The target was a sulfotransferase family 2 domain-containing protein from Rhodobacterales, and the sequence used may represent only one domain of it.

Target sequence: MISHKHKVIFVHIPKTAGQSVEQAFLDDLGLGWDQRGELLLRSNTDPAKGPTALAHLYADEYVRRGHIGQAEFDSYYKFAVVRNPYDRLLSEFRYRTFRQTGPFWWFLRRPWRSDFTDRVRHMVPQTRYLLDADGKCLVDRIVRFENIEAEMAEVFRDIFGEAQPLPRRNTSHREERRMSRADLSAGDRARIRKMYQSDFAYLGYDAE

The starting design was a 71-residue minibinder: MDIEEMKEILKKDPELYKKFKKFFKEVLKDYIAKYGDKFNAELEEYAMDDAMVEFFEMNNLLSDDDFDDDD

Predicted complex (target, then binder):
């Protein structure tokens, strides 16, 4: 997300409550959700410009794909929300179940292809969104999903001049359909630790 | 849009369905390389549904709201 009025870039990592964050910026601008394209939150068919959902540009793509100049990118306040890698992956699996019937073990073991579509963009490590090729962090603030209300209140105070409650973009959750960390086999946990090793190490989440 | 709606769109558009089949042949190469002799009709069904969603994304057949994720 880019807001030129606020001089802010929000690097929206999938399954980290990013739409609630984006809604807060739209509310401050007096824009509806249907106007989110004004913040670079729109679909895309040109691989040279980024993924199929421009909301999920990597931090290193904003300049590289021509969405902002390097001087402006450097000057803008940049932040992202991150989440426990186990919980993020389980949230992705639940998100996918209304469109495909594959079990979790198949979902986890799908071959990786191009990162043009949400299929891979939702699966890549969160560090792919945050770090350049040299491992340098490109954002000024990392917010944790697990304390998002308190941490986003600080961010909103800095940007809007006052703390605001995080808008709730609600989805129905049914516990009987929800896979949890307790349902993960030891083999699945080991695979997830390997797939997201950089997230556990860099973001300081407990791999156990 | 759910997977059954996507299937109905492909049924009604032979040109689009031909493009999907070509895309899915490329997807199948990756699955066959990963699974080898363990690749079967059940895995192919899972792969087809997953590839259909990706194909609809790539070809601008979804609305902006279809890209909206929840937490």
């Amino acid at each position: 997300m880019i807001s030129h009025k606020h001089k802010v870039i929000f690097v929206h990592i999938p399954k980290t409550a990013g739409q609630s964050v984006e809604q807060a910026f739209l509310d401050d601008l007096g824009l509806g959700w249907d106007q989110r394209g004004e913040l670079l939150l729109r679909s895309n068919t040109d691989p040279a410009k980024g993924p199929t959902a421009l909301a999920h540009l990597y931090a290193d793509e904003y300049v590289r794909r021509g969405h902002i100049g390097q001087a402006e990118f450097d000057s803008y306040y940049k932040f992202a929300v991150v989440r426990n890698p186990y919980d993020r992956l389980l949230s992705e699996f639940r998100y996918r179940t209304f469109r495909q019937t594959g079990p979790f073990w198949w979902f986890l073991r799908r071959p990786w292809r191009s990162d043009f579509t949400d299929r891979v963009r939702h699966m890549v490590p969160q560090t792919r969104y945050l770090l350049d090729a040299d491992g340098k962090c490109l954002v000024d603030r990392i917010v944790r999903f697990e304390n998002i209300e308190a941490e986003m209140a600080e961010v909103f105070r800095d940007i809007f001049g006052e703390a605001q409650p995080l808008p709730r973009r609600n989805t129905s959750h049914r516990e009987e359909r929800r896979m949890s960390r307790a349902d993960l086999s030891a083999g699945d946990r080991a695979r997830i630790r390997k797939m997201y090793q950089s997230d556990f190490a860099y973001l300081g989440y407990d791999a156990e | 849009m759910d997977i059954e709606e996507m299937k109905e769109i492909l049924k009604k558009d032979p040109e689009l369905y031909k493009k999907f089949k070509k895309f899915f042949k490329e997807v199948l190469k990756d699955y066959i390389a990963k699974y080898g002799d363990k690749f079967n009709a059940e895995l192919e069904e899972y792969a087809m549904d997953d590839a259909m969603v990706e194909f609809f994304e790539m070809n601008n057949l979804l609305s902006d709201d279809d890209f909206d994720d929840d937490d």

The site on the target combined helices and loops and was rich in arginine, including Arg36, Arg99, Arg110, Arg113 and Arg119. The binder's second and third helices lay against a nonpolar patch formed by the target's Pro103, Trp105, Trp106 and Pro111, while its acidic tail reached toward the target's Lys15, Gln19 and Trp33.

All structures and outcomes here came from computational prediction, and none was measured in an experiment. Each mutant carried substitutions in the binder and was compared with the running best, initially the starting design.

## Mutant 1: A51L

Ala51, in the binder's third helix, had no consistent contact with the target. With A51L, predicted binding came out about equal to the running best. Leucine only grazed the target's Arg113, probably adding too little buried surface to matter. The substitution was not kept.

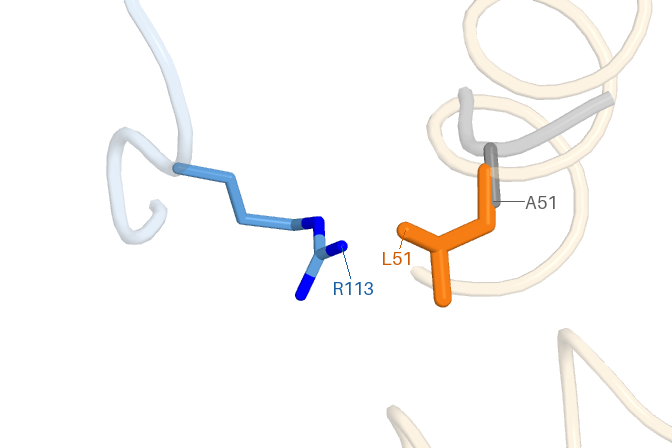
A51L beside the target's Arg113, with the old side chain in gray, the new one in orange and target residues in blue. The close-ups each come from a single predicted structure, whose polar contacts are dashed; a bond that most other predictions lack is treated as absent in the text.

## Mutant 2: D50E/D68L

Asp50, in the third helix, formed salt bridges with the target's Arg96, Arg110 and Arg119 and rested against Trp106. Asp68, in the fourth helix, hydrogen-bonded to the target's Gln19 and Trp33 and paired with Arg36.

Predicted affinity diminished versus the running best, and the pair was dropped. Glu50 kept its partners except Arg96, while Leu68 lay against the target's Trp33 and Asn170 without any of aspartate's polar bonds. Either a longer acid fitting poorly among the arginines or the loss of charge at 68 could have been responsible.

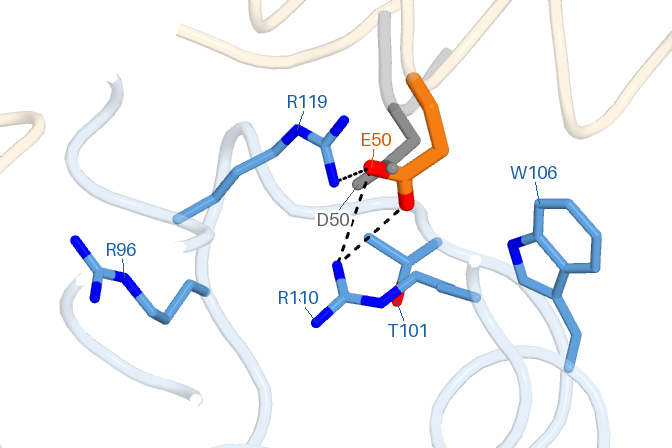
D50E among the target's Arg96, Trp106, Arg110 and Arg119.

## Mutant 3: D69E

Asp69, in the binder's tail, hydrogen-bonded with the target's Lys15 and Gln19 and touched Tyr95 and His122. Taken on its own, D69E appeared binding-neutral in the prediction. Glutamate preserved those bonds and added others to the target's His12 and His122, but left Tyr95. The tail seemed able to accommodate either acid, and Asp69 stayed.

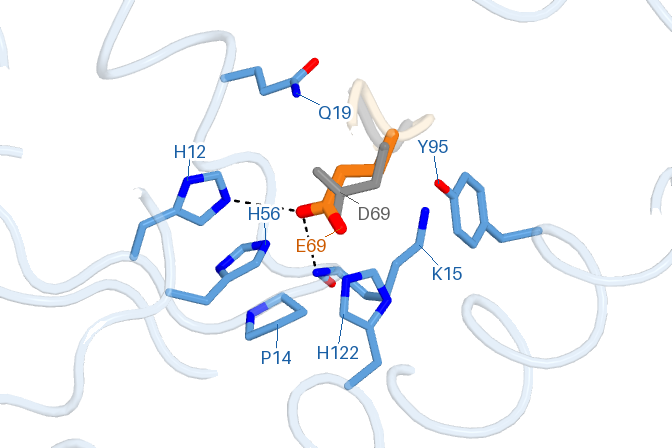
D69E near the target's His12, Lys15, Gln19 and His122.

## Mutant 4: K34Q

Lys34, in the second helix, lay against the target's Arg109, Arg110 and Pro111. With K34Q, modelled binding was about level with the running best. Glutamine still touched Pro111 and hydrogen-bonded to the backbone of Arg109. Removing a positive charge beside arginines might have been expected to help, but binder Tyr31 and Asp69 each lost a hydrogen bond, perhaps offsetting any benefit. Lys34 was retained.

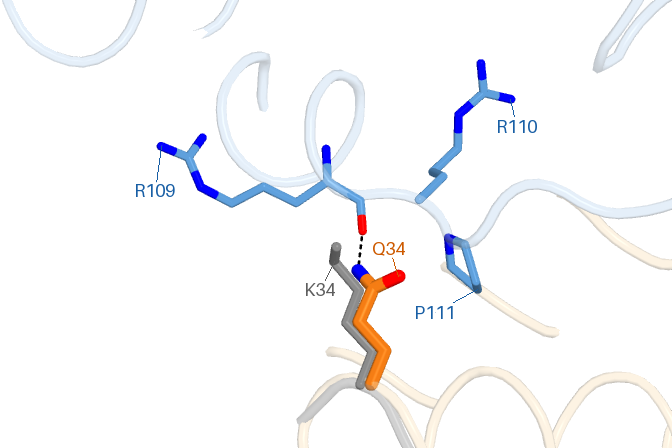
K34Q alongside the target's Arg109, Arg110 and Pro111.

## Mutant 5: E54A/E57I

Both glutamates belonged to the third helix. Glu54 formed a salt bridge with the target's Arg113 and a hydrogen bond with Thr117. Glu57 hydrogen-bonded to the target's Thr52 and the backbone of Asp118, despite sitting near that residue's negative charge.

Predicted affinity fell far below that of the running best, and the mutant was discarded. It could not be placed reliably on the target, so there were no new contacts to interpret. Neither alanine nor isoleucine can make side-chain hydrogen bonds, which suggested that this polar network mattered, without showing which glutamate mattered more.

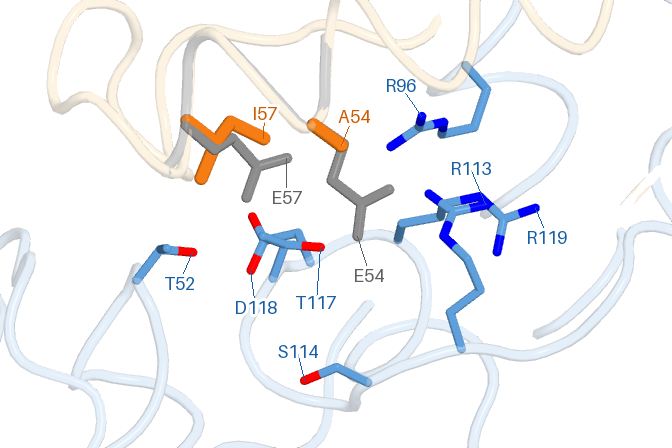
E54A/E57I laid onto the earlier design's pose, near the target's Thr52, Arg113, Thr117 and Asp118.

## Mutant 6: Y46N/D50E/E57H/D69L

Tyr46, in the third helix, covered the target's Thr101, Gly102, Pro103 and Trp106. Asp50 engaged the arginine cluster, Glu57 bonded to the target's Thr52 and Asp118, and Asp69 to its Lys15 and Gln19.

Taken together, these substitutions appeared to disfavor binding strongly in the prediction, and none was kept. The modelled arrangement was too uncertain to read. Removing an aromatic ring and two negative charges plausibly weakened several parts of the interface at once, but no single substitution could be blamed.

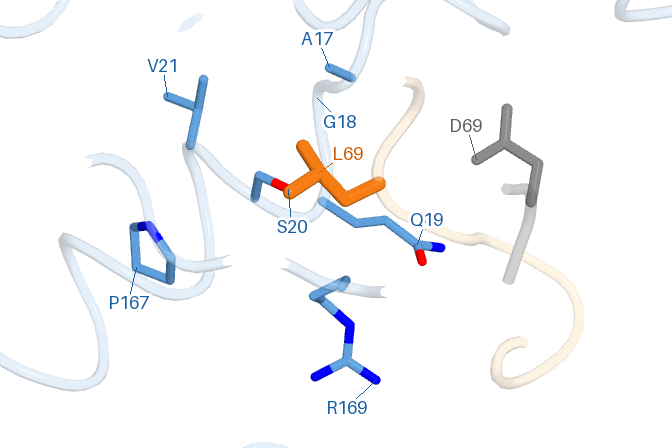
D69L laid onto the earlier design's pose, near the target's Ala17, Gln19 and Arg169.

## Mutant 7: Y31M/A47N/M58H/D68F

Tyr31, in the second helix, touched the target's Trp106 and Pro111 and hydrogen-bonded to Arg119. In the third helix, Ala47 brushed Trp106 and Met58 rested on the target's Phe116 and Thr117. Asp68 held its bonds to the target's Gln19, Trp33 and Arg36.

With all four substitutions, predicted binding came out weaker than for the running best, and they were set aside. Asn47 made closer contact with Trp106, but Met31 kept only Pro111, His58 kept only Thr117, and Phe68 scarcely reached Gln19. As in mutant 2, a hydrophobic residue at 68 gave up aspartate's bonds, although the losses at 31 and 58 could equally have contributed.

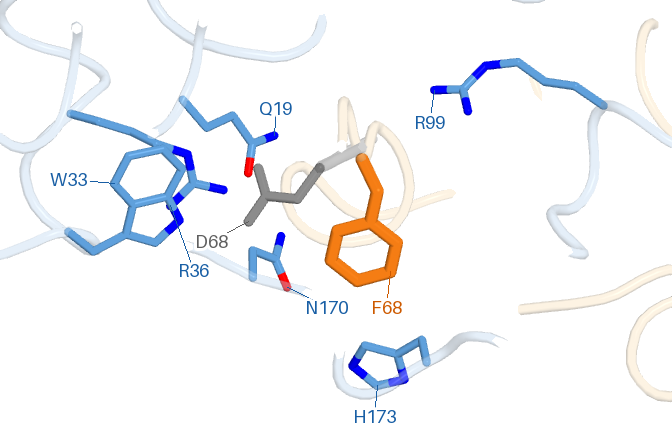
D68F near the target's Gln19, Trp33 and Arg36.

## Mutant 8: Y35F

Tyr35, in the second helix, made only glancing contact with the target's Trp106 and Arg109. Predicted affinity improved with Y35F, which became the running best.

Phenylalanine settled against the target's Trp106, Arg109 and Arg110. Binder Ala47 also packed against Trp106 and Asp50 hydrogen-bonded to it, while Lys34 drew away from the two arginines. A buried hydroxyl is costly unless it finds a partner, so removing it probably let the ring sit closer to the tryptophan and the arginines' nonpolar stems.

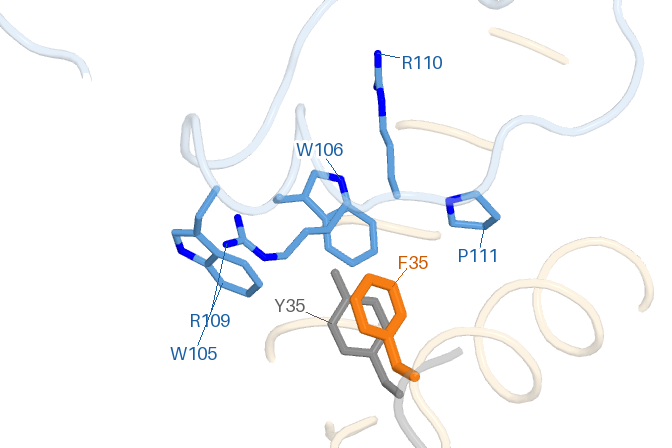
Y35F beside the target's Trp106, Arg109 and Arg110.

## Mutant 9: I3L/L43M/A51L/F67Y

In the running best, Ile3 of the first helix skimmed the target's Phe98. In the third helix, Leu43 lay on the target's Trp105 and Trp106, and Ala51 still lacked a steady partner. Phe67, in the fourth helix, sat against the target's Ser43, Thr52, Ala53 and Asp118.

As a group, the substitutions were predicted to favor binding, and all four entered the running best. Leu3 formed a backbone-to-backbone hydrogen bond with Phe98 and leaned on the target's Arg99, which also gained a salt bridge from binder Asp66. Met43 and Tyr67 kept their predecessors' partners, and Leu51 again grazed the target's Arg113. A better fit around Phe98 and Arg99 was a plausible explanation, but I3L was never tested alone.

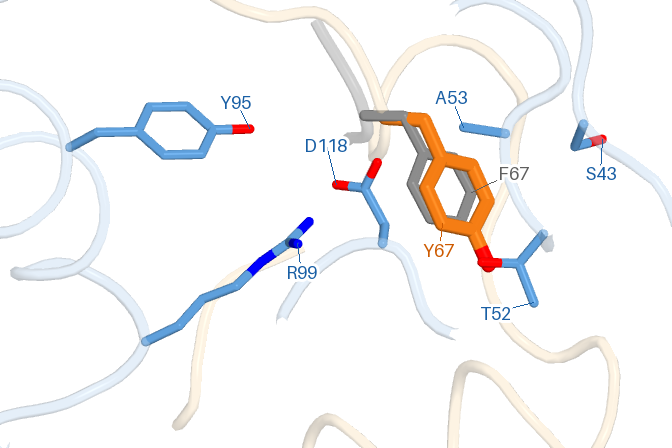
F67Y against the target's Ser43, Thr52, Ala53 and Asp118.

## Mutant 10: Y46W

Tyr46 now spanned the target's Thr101, Gly102, Pro103, Trp105 and Trp106. With Y46W, computed binding came out about equal to the running best. Tryptophan touched the same residues, suggesting that either aromatic side chain could cover this patch. The running best was unchanged.

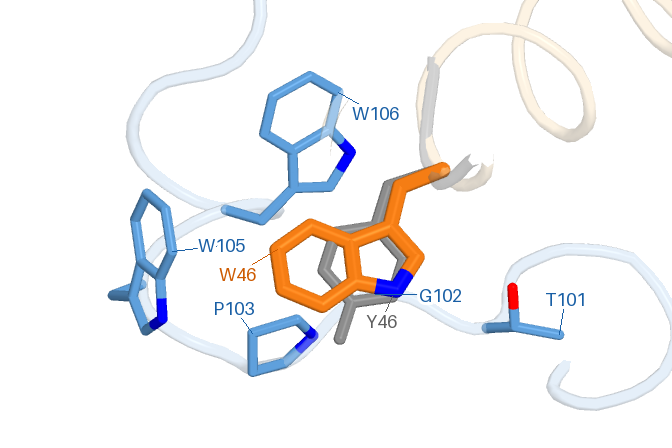
Y46W over the target's Gly102, Pro103, Trp105 and Trp106.

## Mutant 11: V27A/Y46W

Val27, in the second helix, rested against the target's Arg113, and Tyr46 covered the patch around the target's Pro103 and Trp106. Predicted affinity improved with the pair, and this mutant became the running best.

Ala27 hardly reached Arg113, but binder Leu51 now packed against it, and binder Phe35 and Asp50 packed against the target's Arg110. Trp46 kept the patch apart from Thr101. Since Y46W alone had been neutral, V27A made the difference in this background, perhaps by leaving room for Arg113 to settle against Leu51. Whether it needed Trp46 to do so was not tested.

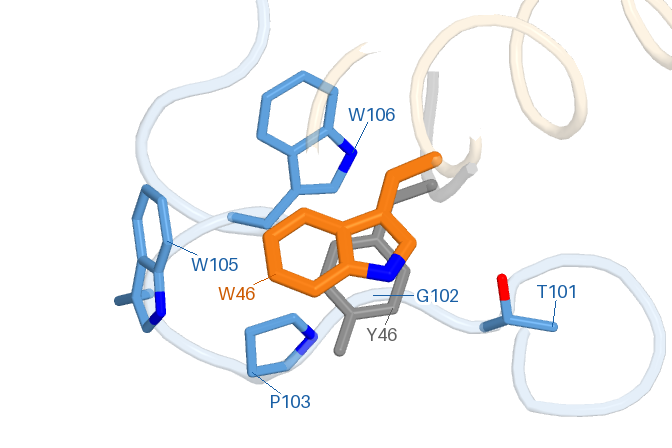
Y46W, as part of V27A/Y46W, over the target's Pro103, Trp105 and Trp106.

## Mutant 12: E57D

Glu57 hydrogen-bonded to the target's Thr52 and the backbone of Asp118 and Arg119, and also touched Thr117. On its own, E57D appeared neutral for predicted binding. The shorter acid lost Thr117 and Arg119 but kept the bonds to Thr52 and Asp118, which may have been sufficient. Glu57 stayed.

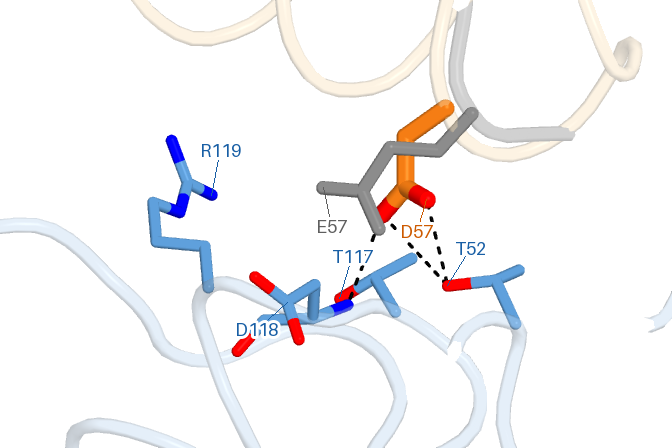
E57D near the target's Thr52, Thr117, Asp118 and Arg119.

## Mutant 13: Y31L/D66Y/D70L/D71G

Tyr31 lay on the target's Trp106 and Pro111, and Asp66, in the fourth helix, held the target's Arg99 through a salt bridge and a backbone hydrogen bond. In the tail, Asp70 lightly touched the target's Lys15, Gln19 and Thr171, and Asp71 rested on its Ala17.

With these substitutions, predicted binding came out far weaker than for the running best, and they were dropped. Leu31 kept tyrosine's partners, but Tyr66 lost both bonds to Arg99, merely lying against it while hydrogen-bonding to the target's Arg96. Leu70 reached the target's Lys15, Tyr95 and Arg96, and the Gly71 backbone bonded to its His12. These new contacts probably could not compensate for removing three acids from a positively charged site, though the smaller side chain at 31 may also have counted.

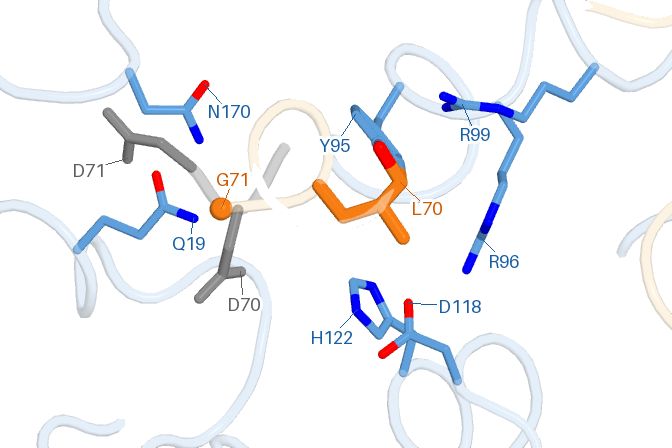
D70L/D71G near the target's Gln19, Tyr95, Arg96 and Arg99.

## Mutant 14: E54L

Glu54 formed salt bridges with the target's Arg113 and Arg119 and lay against Thr117. Predicted affinity diminished with E54L, so glutamate was retained. Leucine still touched Arg113 and Thr117 but could form neither salt bridge, and binder Leu51 lost its contact with Arg113. This single substitution suggested that the position needed charge as well as bulk, consistent with mutant 5.

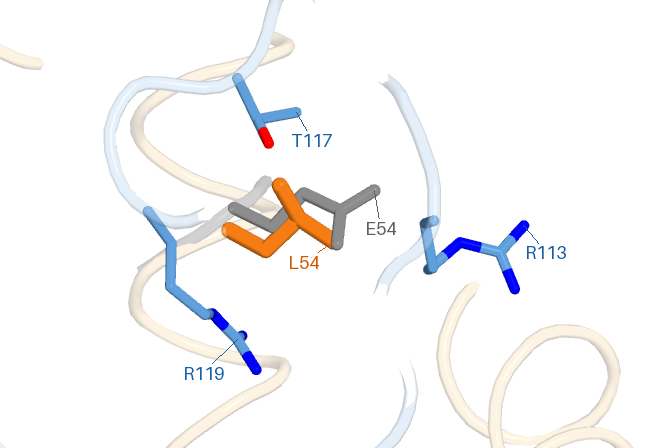
E54L among the target's Arg113, Thr117 and Arg119.

## Mutant 15: D71E

Asp71, the binder's last residue, touched the target's Ala17. Taken alone, D71E appeared binding-neutral in the model and was not adopted. Glutamate preserved both the charge and the contact, so side-chain length probably mattered little at the end of the chain.

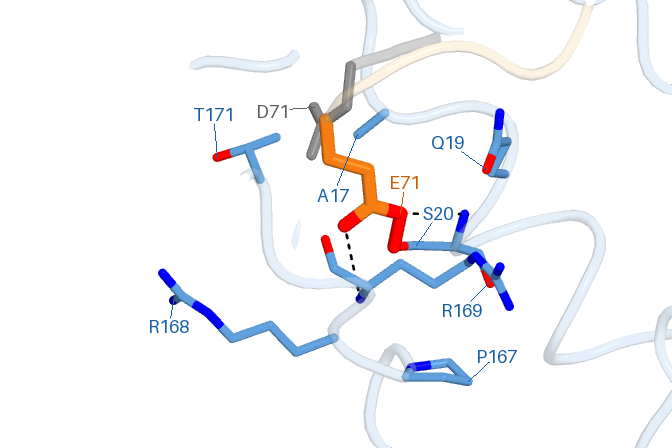
D71E near the target's Ala17, Gln19 and Arg169.

## Mutant 16: Y67F

Tyr67 sat against the target's Ser43, Thr52, Ala53 and Asp118. With Y67F, which restored the starting residue, predicted binding came out about equal to the running best, and Tyr67 stayed. Phenylalanine made the same contacts. The hydroxyl therefore seemed dispensable, making F67Y an unlikely source of the gain in mutant 9.

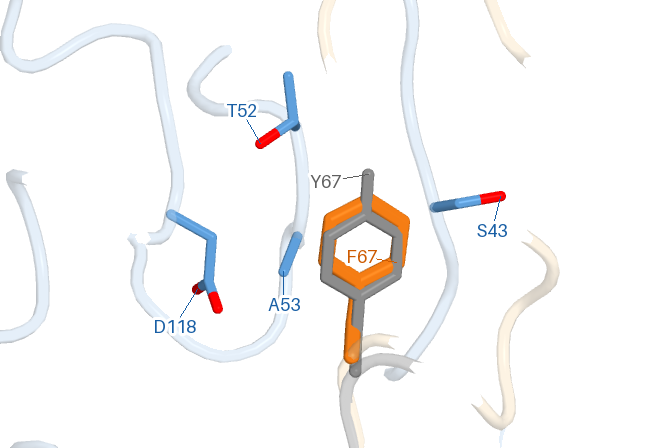
Y67F against the target's Ser43, Thr52, Ala53 and Asp118.

## The final design and what the target wanted

The overall best was mutant 11, carrying I3L/V27A/Y35F/L43M/Y46W/A51L/F67Y relative to the start. It was predicted to bind far better than the starting design, with a confidently modelled interface.

Final sequence: MDLEEMKEILKKDPELYKKFKKFFKEALKDYIAKFGDKFNAEMEEWAMDDLMVEFFEMNNLLSDDDYDDDD

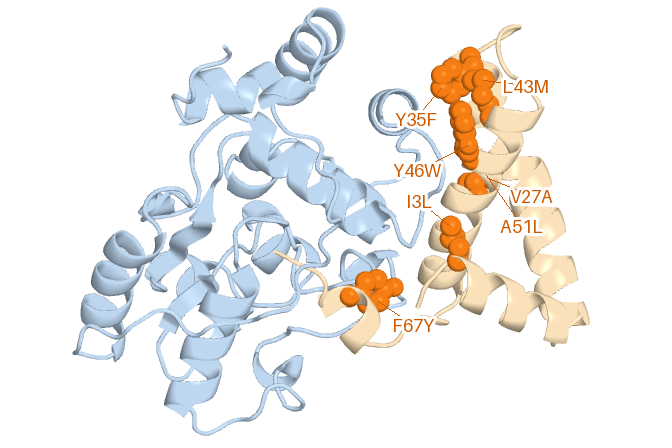
The whole final complex, with the target in pale blue, the binder in pale orange and side chains that differ from the start as orange spheres.

The predictions favored close hydrophobic packing around the target's Trp105, Trp106 and Pro111, supplied by binder positions 31, 35, 43 and 46. Phenylalanine was preferred to tyrosine at 35, whereas either tyrosine or tryptophan served at 46. Alanine was favored over valine at 27, at least alongside Trp46 and Leu51. Binder Leu3 lay along the target's Phe98 and Arg99, and either phenylalanine or tyrosine suited position 67.

Around this packing, the predictions favored acids facing the target's arginines: binder Glu54 with Arg113 and Arg119, Asp50 with Arg110, Asp66 with Arg99, and Asp68 with Arg36. The evidence was clearest for Glu54, since the others were changed only in combination. Either aspartate or glutamate was tolerated at 57, 69 and 71. The main change to avoid was trading these interface acids for hydrophobic side chains, as every mutant that did so was predicted to bind more weakly, even when it made new contacts.